Biochemist: The target is a type II citrate synthase from Gammaproteobacteria, possibly just one domain of it. The binder is a nanobody, and both chains are numbered sequentially.

Target: MAEIKREVRPVEVNYVCDACEKGMMTKSGEMDMQTGEIEHSCLICDHRQSFRWRSYPRIDYVGLDERI

Starting nanobody: QVQLVESGGGSVQAGGSLRLSCAASGSTSSIIAYGWFRQAPGKEREGVAALLDRGRSSYYANSVKGRFTVSLDNAKNTVYLQMNSLKPEDTALYYCAALVEIRGSYRHPGDEFYWGQGTQVTVSA

The two are predicted to dock like this:
């Protein structure tokens, strides 16, 4: 079999704080292995919220023409 | 549309090691996280280890920290769980799971878990 190549572009995935709607959430704790929750805090207002099986920010790779 | 096949389970004496494998096939580019879970008789299923960010971030249950290591071989789409210093309390049916993010909402992407059928690990005293 031969190598095949596909061009991709990186995208940064952020979550905008639900409390202040200005700051970005960033990981502040470890995963609760029972629930999958990972605590985050807002960089501006220190609001805390958790996301399951995800952390922010993160980098993903998408096709050049892929809609985000 | 993701299939997971676990292997590597078996019986071992306390203090021994086993390496579990989980081969993923299908729409594997959509997988955002992998997890290993276990369930012993009479107990609820518990999370053991997780890999996020395409293998860049790993998490462990406190009961296995320092003994178990989760890793991903991206070329093979295979997740491993290296289990060292095994204890009888580690006896359980071990499951591999993959989390796929479902596109359908701009604000709140959905999640779908795919599960393997499990592989038995038995640790005798």
């Amino acid at each position: 079999m031969a190598e095949i190549k596909r061009e991709v572009r990186p995208v940064e995935v952020n979550y905008v704080c639900d409390a202040c709607e200005k700051g970005m959430m960033t990981k502040s704790g470890e995963m609760d292995m029972q629930t999958g929750e990972i605590e985050h805090s807002c960089l501006i207002c220190d609001h805390r919220q958790s996301f399951r099986w995800r952390s922010y920010p993160r980098i993903d790779y998408v096709g050049l023409d892929e809609r985000i | 549309q993701v299939q997971l096949v676990e292997s590597g389970g078996g019986s071992v004496q306390a203090g021994g090691s086993l390496r579990l494998s989980c081969a993923a096939s299908g729409s594997t580019s959509s997988i955002i996280a992998y997890g290993w879970f276990r369930q012993a008789p009479g107990k609820e299923r518990e999370g053991v280890a997780a890999l996020l960010d395409r293998g860049r971030s790993s998490y462990y249950a406190n009961s296995v920290k320092g003994r178990f290591t989760v890793s991903l071989d991206n070329a093979k789409n295979t997740v491993y769980l290296q289990m060292n210093s095994l204890k009888p309390e580690d006896t359980a049916l071990y499951y591999c799971a993959a989390l796929v993010e479902i596109r359908g909402s701009y604000r709140h992407p959905g999640d779908e878990f795919y599960w393997g059928q499990g592989t038995q690990v038995t640790v005798s005293a």

Where is the site?

Structural biologist: Every structure and binding change here is a computed prediction, not an observation. The site spans strands and loops. Target W53 meets binder F37, L52, L99 and F113, while target R54 forms salt bridges with binder E101 and D111. Nearby, binder Y59 lies against target K27, M31 and I38.

Biochemist: Each step starts from the incumbent, the best design so far. Would I32Y hurt how the binder sticks?

Structural biologist: Yes, it's predicted to hurt. In CDR1, tyrosine rests against target R54 just as isoleucine does. Binder R56 gains contact with target Y61, but binder E101 ends up near target D60, so repulsion between acids may contribute. I32 stays.

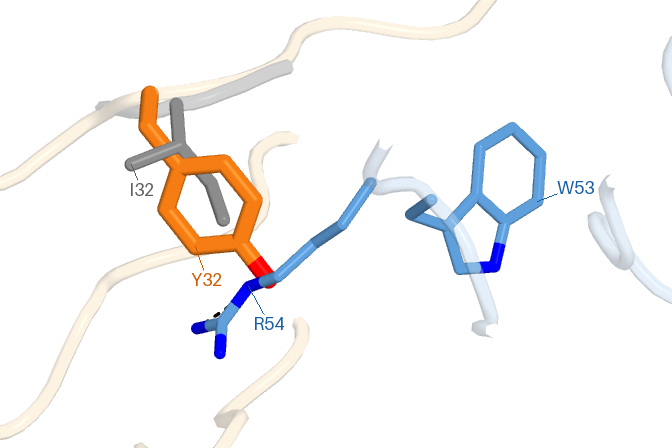
I32Y beside target W53 and R54, with the old side chain gray, the new one orange and target residues blue. Throughout, dashed lines are the polar contacts of just the one model drawn; a bond that most other predictions lack is treated as absent in the text.

Biochemist: Should the variant with A33M, D53W, Y59I and E101Q bind worse than the incumbent?

Structural biologist: Yes, far worse in the prediction. The mutations remove side chains that hydrogen-bond to target S55 and K27, neutralize a partner of target R54, and add bulk beside target W53. No reliable pose emerges, so any of these could be responsible.

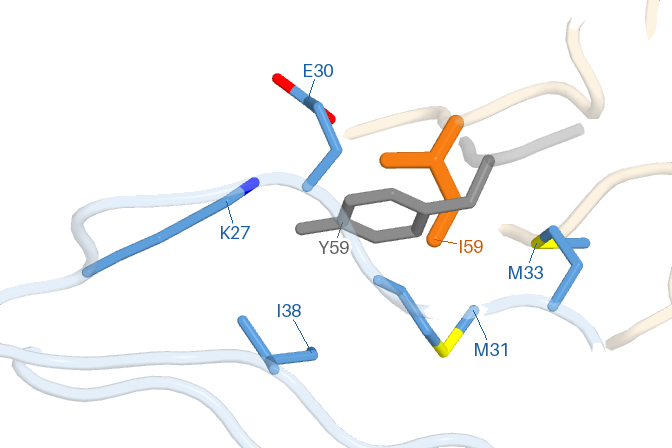
Y59I among target K27, M31, M33 and I38.

Biochemist: What do A50L, D53V and Y59W do to the strength of the complex?

Structural biologist: They're predicted to weaken it greatly. In the incumbent's CDR2, A50 and Y59 touch target M31, and D53 hydrogen-bonds to target S55. Larger residues might crowd the methionine, and valine's side chain cannot hydrogen-bond, but the variant's placement is too uncertain to tell.

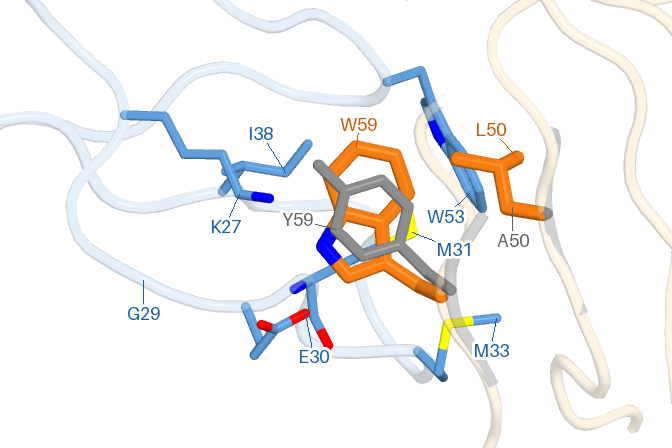
Y59W and A50L laid onto the incumbent's pose, near target K27, M31, I38 and W53.

Biochemist: Does Y106F compromise recognition of the target?

Structural biologist: No, predicted recognition is about the same. Neither ring at this CDR3 position keeps a steady hold on the target, which probably makes the hydroxyl dispensable. The incumbent stands.

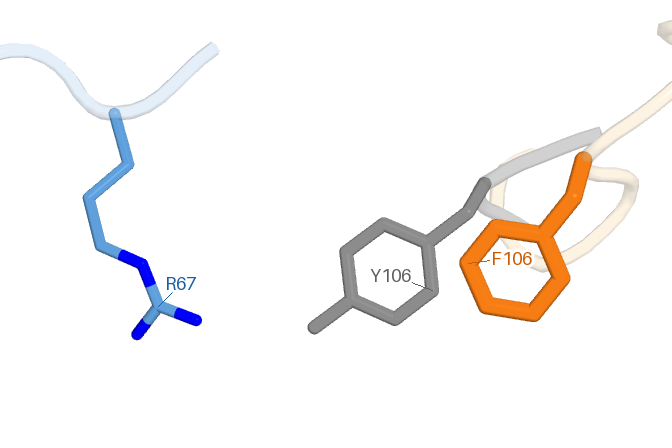
Y106F with target R67.

Biochemist: Do L52A, I102R, D111E and E112T together hurt or help?

Structural biologist: They're expected to hurt. Binder L52 touches target M31, W53 and R54, whereas alanine reaches only the tryptophan. That loss may outweigh the gains, which include E111 bridging to target R52 as well as R54. Binder positions 102 and 112 make no lasting contact either way.

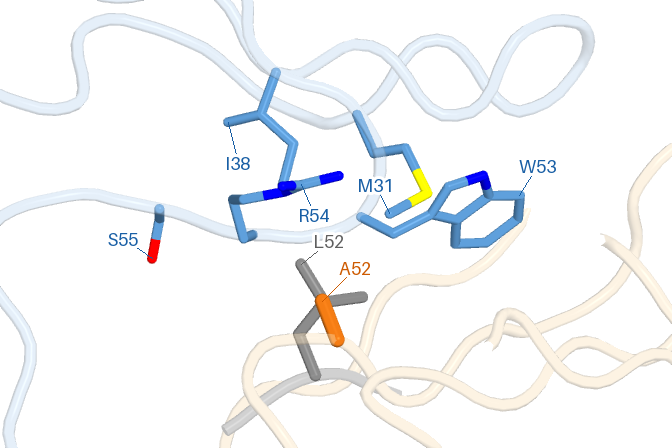
L52A near target M31, W53 and R54.

Biochemist: Would R56W, Y59V and F113Y hurt binding?

Structural biologist: Yes, they're predicted to hurt badly, leaving no trustworthy pose. Binder R56 has no steady partner beforehand, and F113 lies against target W53. I suspect Y59V, which removes a broad ring and its hydrogen bond to target K27, but this step doesn't isolate it.

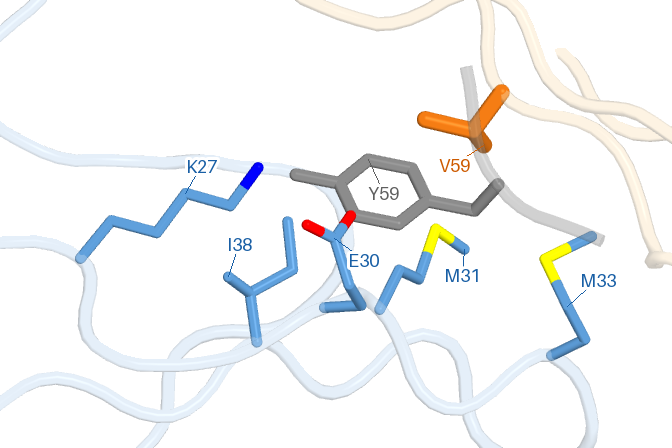
Y59V among target K27, M31, M33 and I38.

Biochemist: Should Y106S bind worse than the incumbent?

Structural biologist: No, the prediction is about the same. Serine, like tyrosine, finds no regular target partner, so even the ring seems unnecessary. The starting design remains the incumbent.

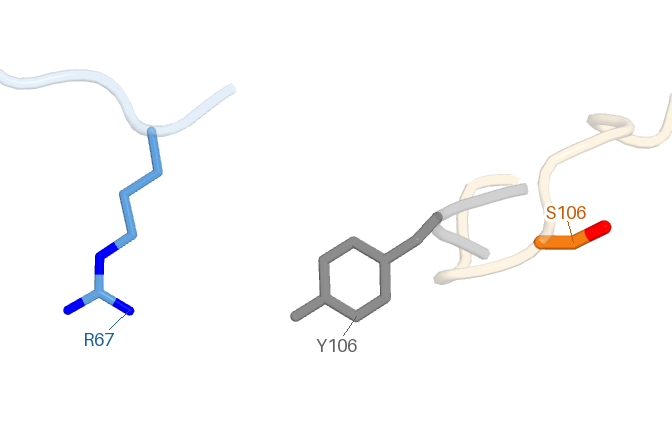
Y106S with target R67.

Biochemist: What do binder mutations D53F, R54Y and R56Q do to the complex?

Structural biologist: They weaken it greatly, as modelled. F53 loses the hydrogen bond to target S55. Y54 trades a salt bridge with target D60 for packing against target R58 and D60, and Q56 only grazes target Y61. A new backbone hydrogen bond between binder G47 and target M33 apparently cannot make up for the lost polar pairings.

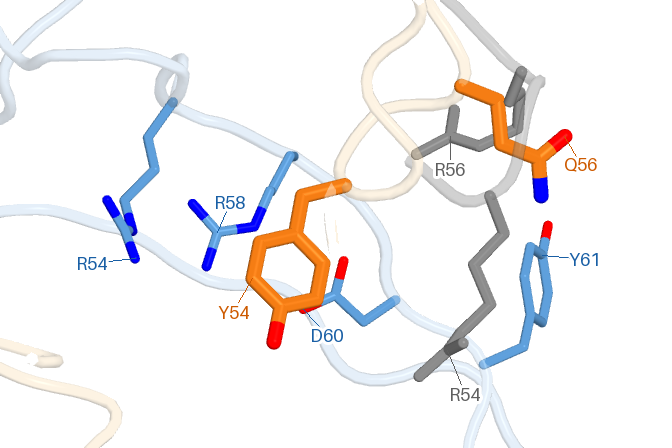
R54Y and R56Q near target R58, D60 and Y61, with the old binder laid onto the new pose.

Biochemist: Does L99I compromise recognition?

Structural biologist: No, predicted recognition improves, and this becomes the incumbent. Both isomers sit in CDR3 against target W53, but isoleucine branches closer to the backbone, which may seat the loop better around the indole. Binder A33 now packs against that tryptophan too, and binder R107 gains a salt bridge with target E21.

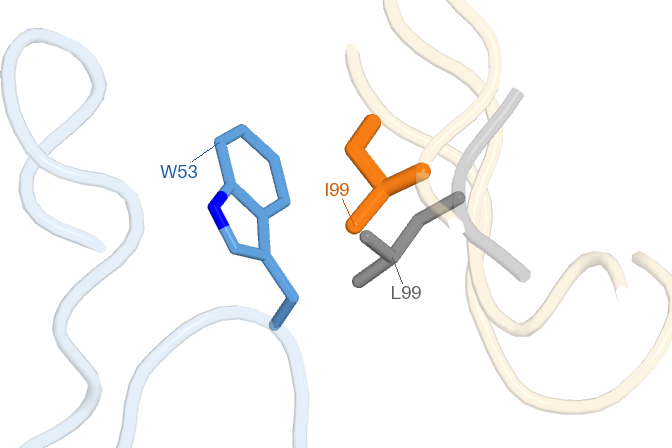
L99I beside target W53.

Biochemist: Do A33I, A50D and G110Q hurt or help?

Structural biologist: They hurt severely in the prediction, with no dependable pose. In the incumbent, A33 meets target W53, A50 meets target M31, and G110 skims target R54. Bulk beside the tryptophan or a charge against the nonpolar methionine could each be costly.

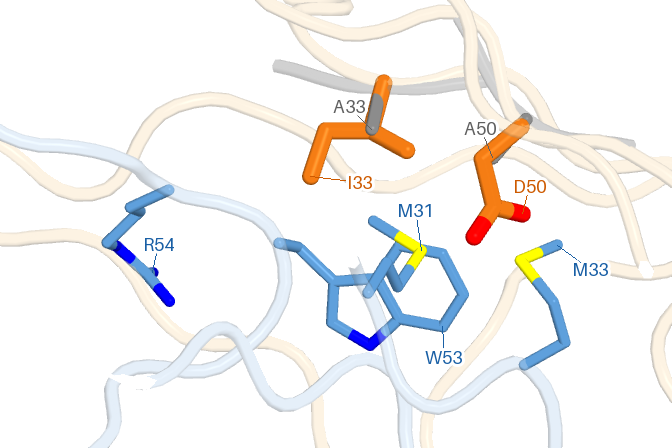
A50D and A33I laid onto the incumbent's pose, near target M31 and W53.

Biochemist: Would A33L, R56W, P109L and D111S hurt how it sticks?

Structural biologist: Yes, a large loss is predicted, and the binder shifts. L33 still touches target W53, but W56 loses the contacts that arginine makes with target Y61 and the I59 backbone in this incumbent. At target R54, the proline's packing disappears and S111 offers a hydrogen bond in place of a salt bridge. Binder R107 also loses its bridges to target D18 and E21. New contacts elsewhere don't seem to compensate.

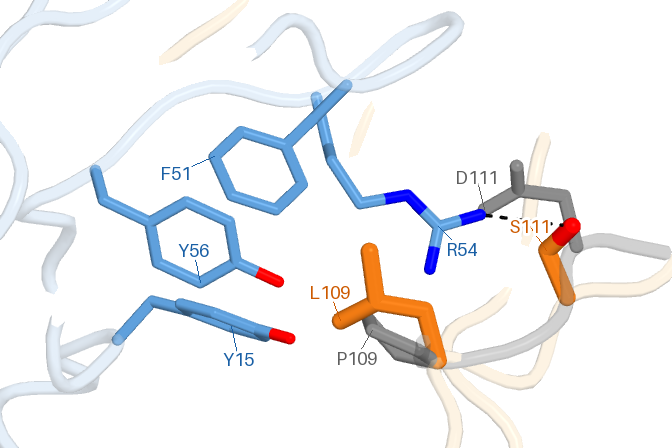
D111S and P109L near target Y15, F51 and R54, with the old binder laid onto the new pose.

Biochemist: Should Y59S alone bind worse than the incumbent?

Structural biologist: Yes, it's expected to bind worse. Serine still touches target M31 but loses the hydrogen bond to target K27 and the packing against K27 and I38. Binder R107 also loses its bridge to target D18. A hydroxyl seems insufficient without the ring that gives it reach and covers this patch.

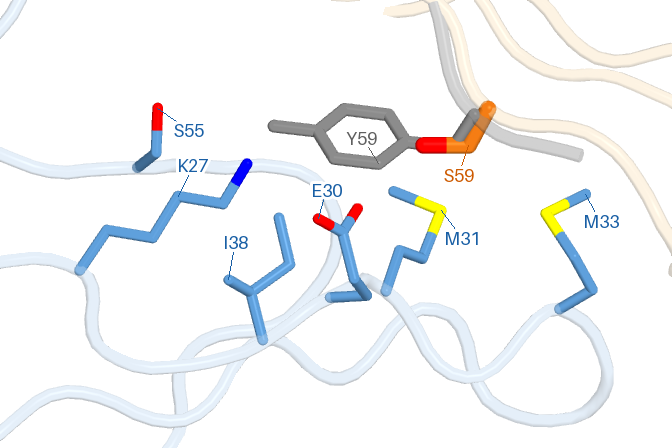
Y59S among target K27, M31, M33 and I38.

Biochemist: What do I99Q, H108R, G110Y and F113M do to the complex's strength?

Structural biologist: Nothing notable is predicted, so the incumbent stays. Q99 and M113 both maintain packing against target W53, which may explain the tolerance, while R108 and Y110 have no stable contact. Binder R107's salt bridges and P109's packing vanish, so the contacts don't fully explain the tie.

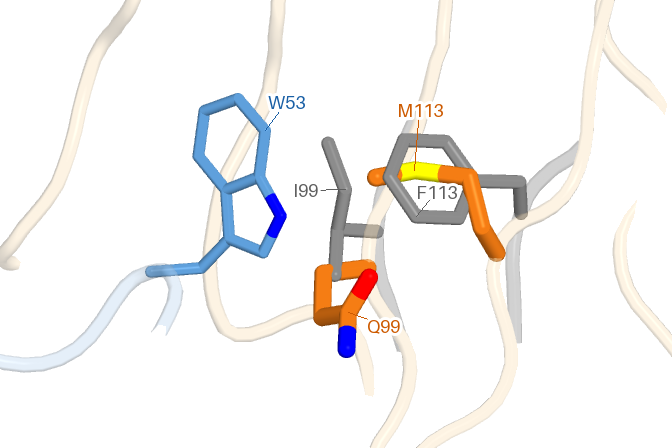
I99Q and F113M beside target W53.

Biochemist: Do D53E, D111E and F113Y compromise recognition?

Structural biologist: No, it's predicted to improve, and all three carry forward. Where D53 only brushes target S55 and R58 in the incumbent, the longer E53 hydrogen-bonds to the first and leans on the second. E111 bridges to target R52 as well as R54, and Y113 adds a hydrogen bond to its packing against target W53. Each keeps its basic chemistry while reaching farther, though their individual shares are unknown.

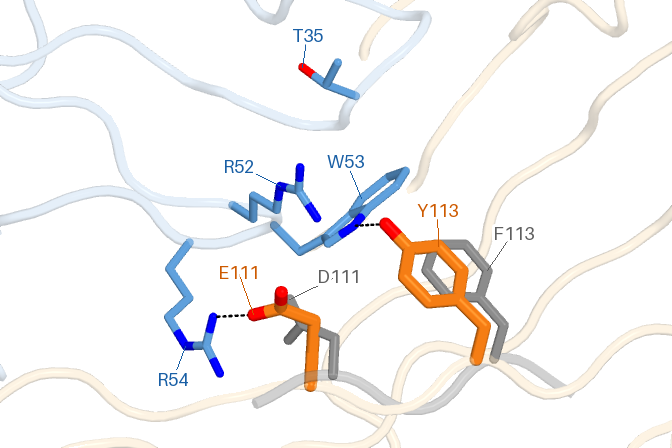
D111E and F113Y near target R52, W53 and R54.

Biochemist: Do I32A, A33M and L52I hurt or help?

Structural biologist: They hurt predicted binding. A32 no longer reaches target R54, and I52 loses target M31, although M33 keeps contact with target W53. Binder Y59 also loses its hydrogen bond to target K27. Looser packing across CDR1 and CDR2 is a plausible cause.

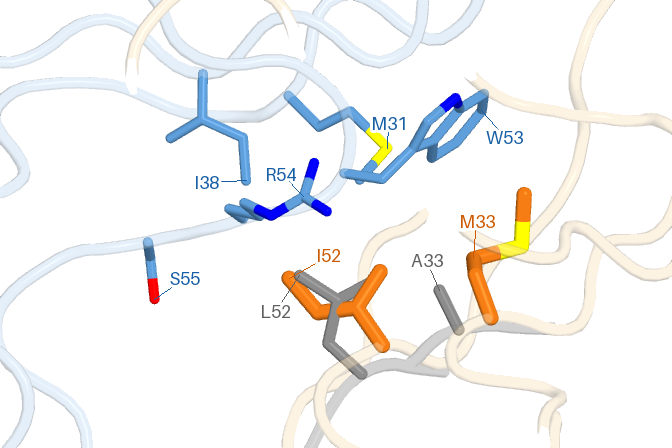
L52I and A33M near target M31, W53 and R54.

Biochemist: Would I32F hurt binding?

Structural biologist: Yes, it's predicted to. Phenylalanine touches target W53 as well as R54, but binder A33 loses that tryptophan and binder E101 loses its salt bridge to that arginine. As with tyrosine, a ring here seems to disturb the surroundings of E101.

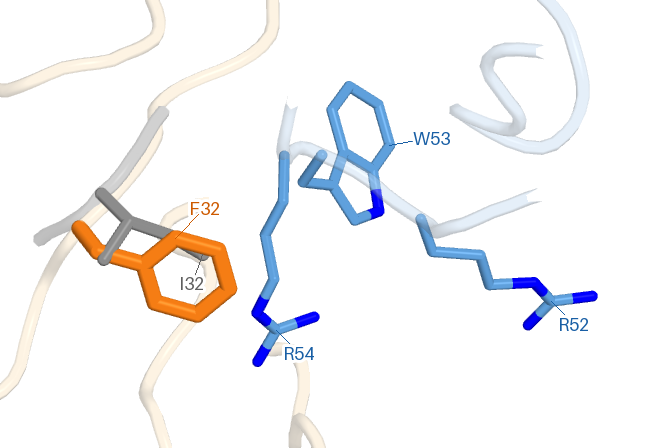
I32F beside target R52, W53 and R54.

Biochemist: Should a binder with R54G, E101D, R107G and G110E bind worse than the incumbent?

Structural biologist: No, it's predicted to bind better and becomes the incumbent. D101 keeps the salt bridge to target R54, and E110 keeps a backbone hydrogen bond to it. Binder position 54 has no steady contact before or after. G107 gives up a hydrogen bond to target Y15 and a bridge to target E21, and binder H108 loses its bond to target D18. The contacts don't explain the gain, though a more negative binder may suit this arginine-rich site.

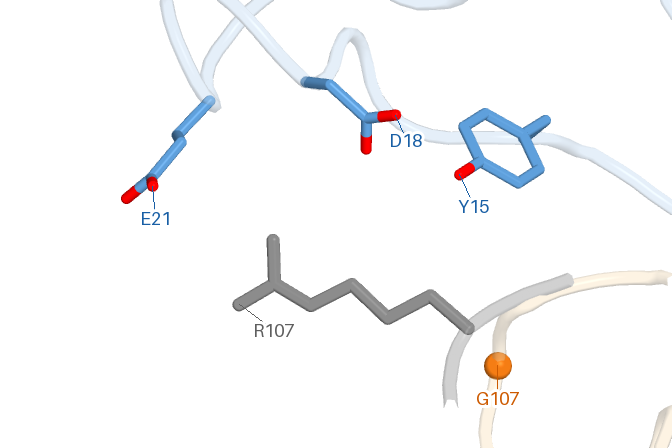
R107G near target Y15, D18 and E21.

Biochemist: Which design is best overall?

Structural biologist: That one, which is predicted to bind far better than the start and has a confidently modelled interface. It carries D53E, R54G, L99I, E101D, R107G, G110E, D111E and F113Y.

Final nanobody: QVQLVESGGGSVQAGGSLRLSCAASGSTSSIIAYGWFRQAPGKEREGVAALLEGGRSSYYANSVKGRFTVSLDNAKNTVYLQMNSLKPEDTALYYCAAIVDIRGSYGHPEEEYYWGQGTQVTVSA

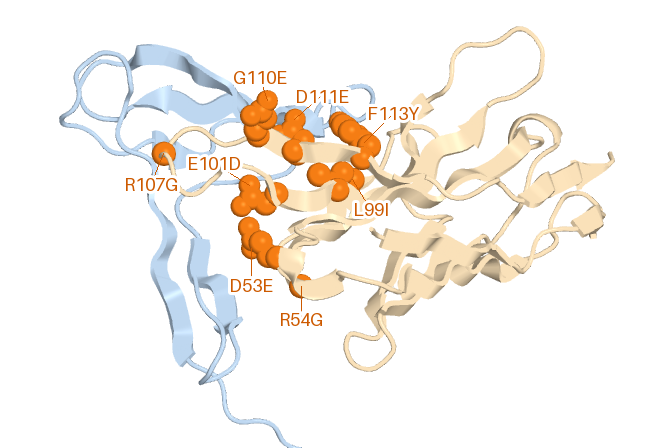
The whole final complex, with the target pale blue, the binder pale orange and side chains that differ from the start as orange spheres.

Biochemist: So what does this target want from a binder?

Structural biologist: The predictions favor a close, largely nonpolar fit around target W53, from binder A33, F37, L52, I99 and Y113, with some latitude at 99 and 113. Target R54 is best served by acids at binder 101 and 111, flanked by I32 and P109. Around target M31, they favor binder A50, L52 and Y59, whose hydroxyl reaches target K27. Binder E53 and R56 add hydrogen bonds to target S55 and the I59 backbone, while binder position 106 tolerates change.

They argue against aromatic rings at binder 32 and against giving up Y59. More tentatively, since the evidence comes from combined mutations, they disfavor enlarging A33 or A50, replacing L52, putting hydrophobic residues at 53, or neutralizing the acids that face target R54.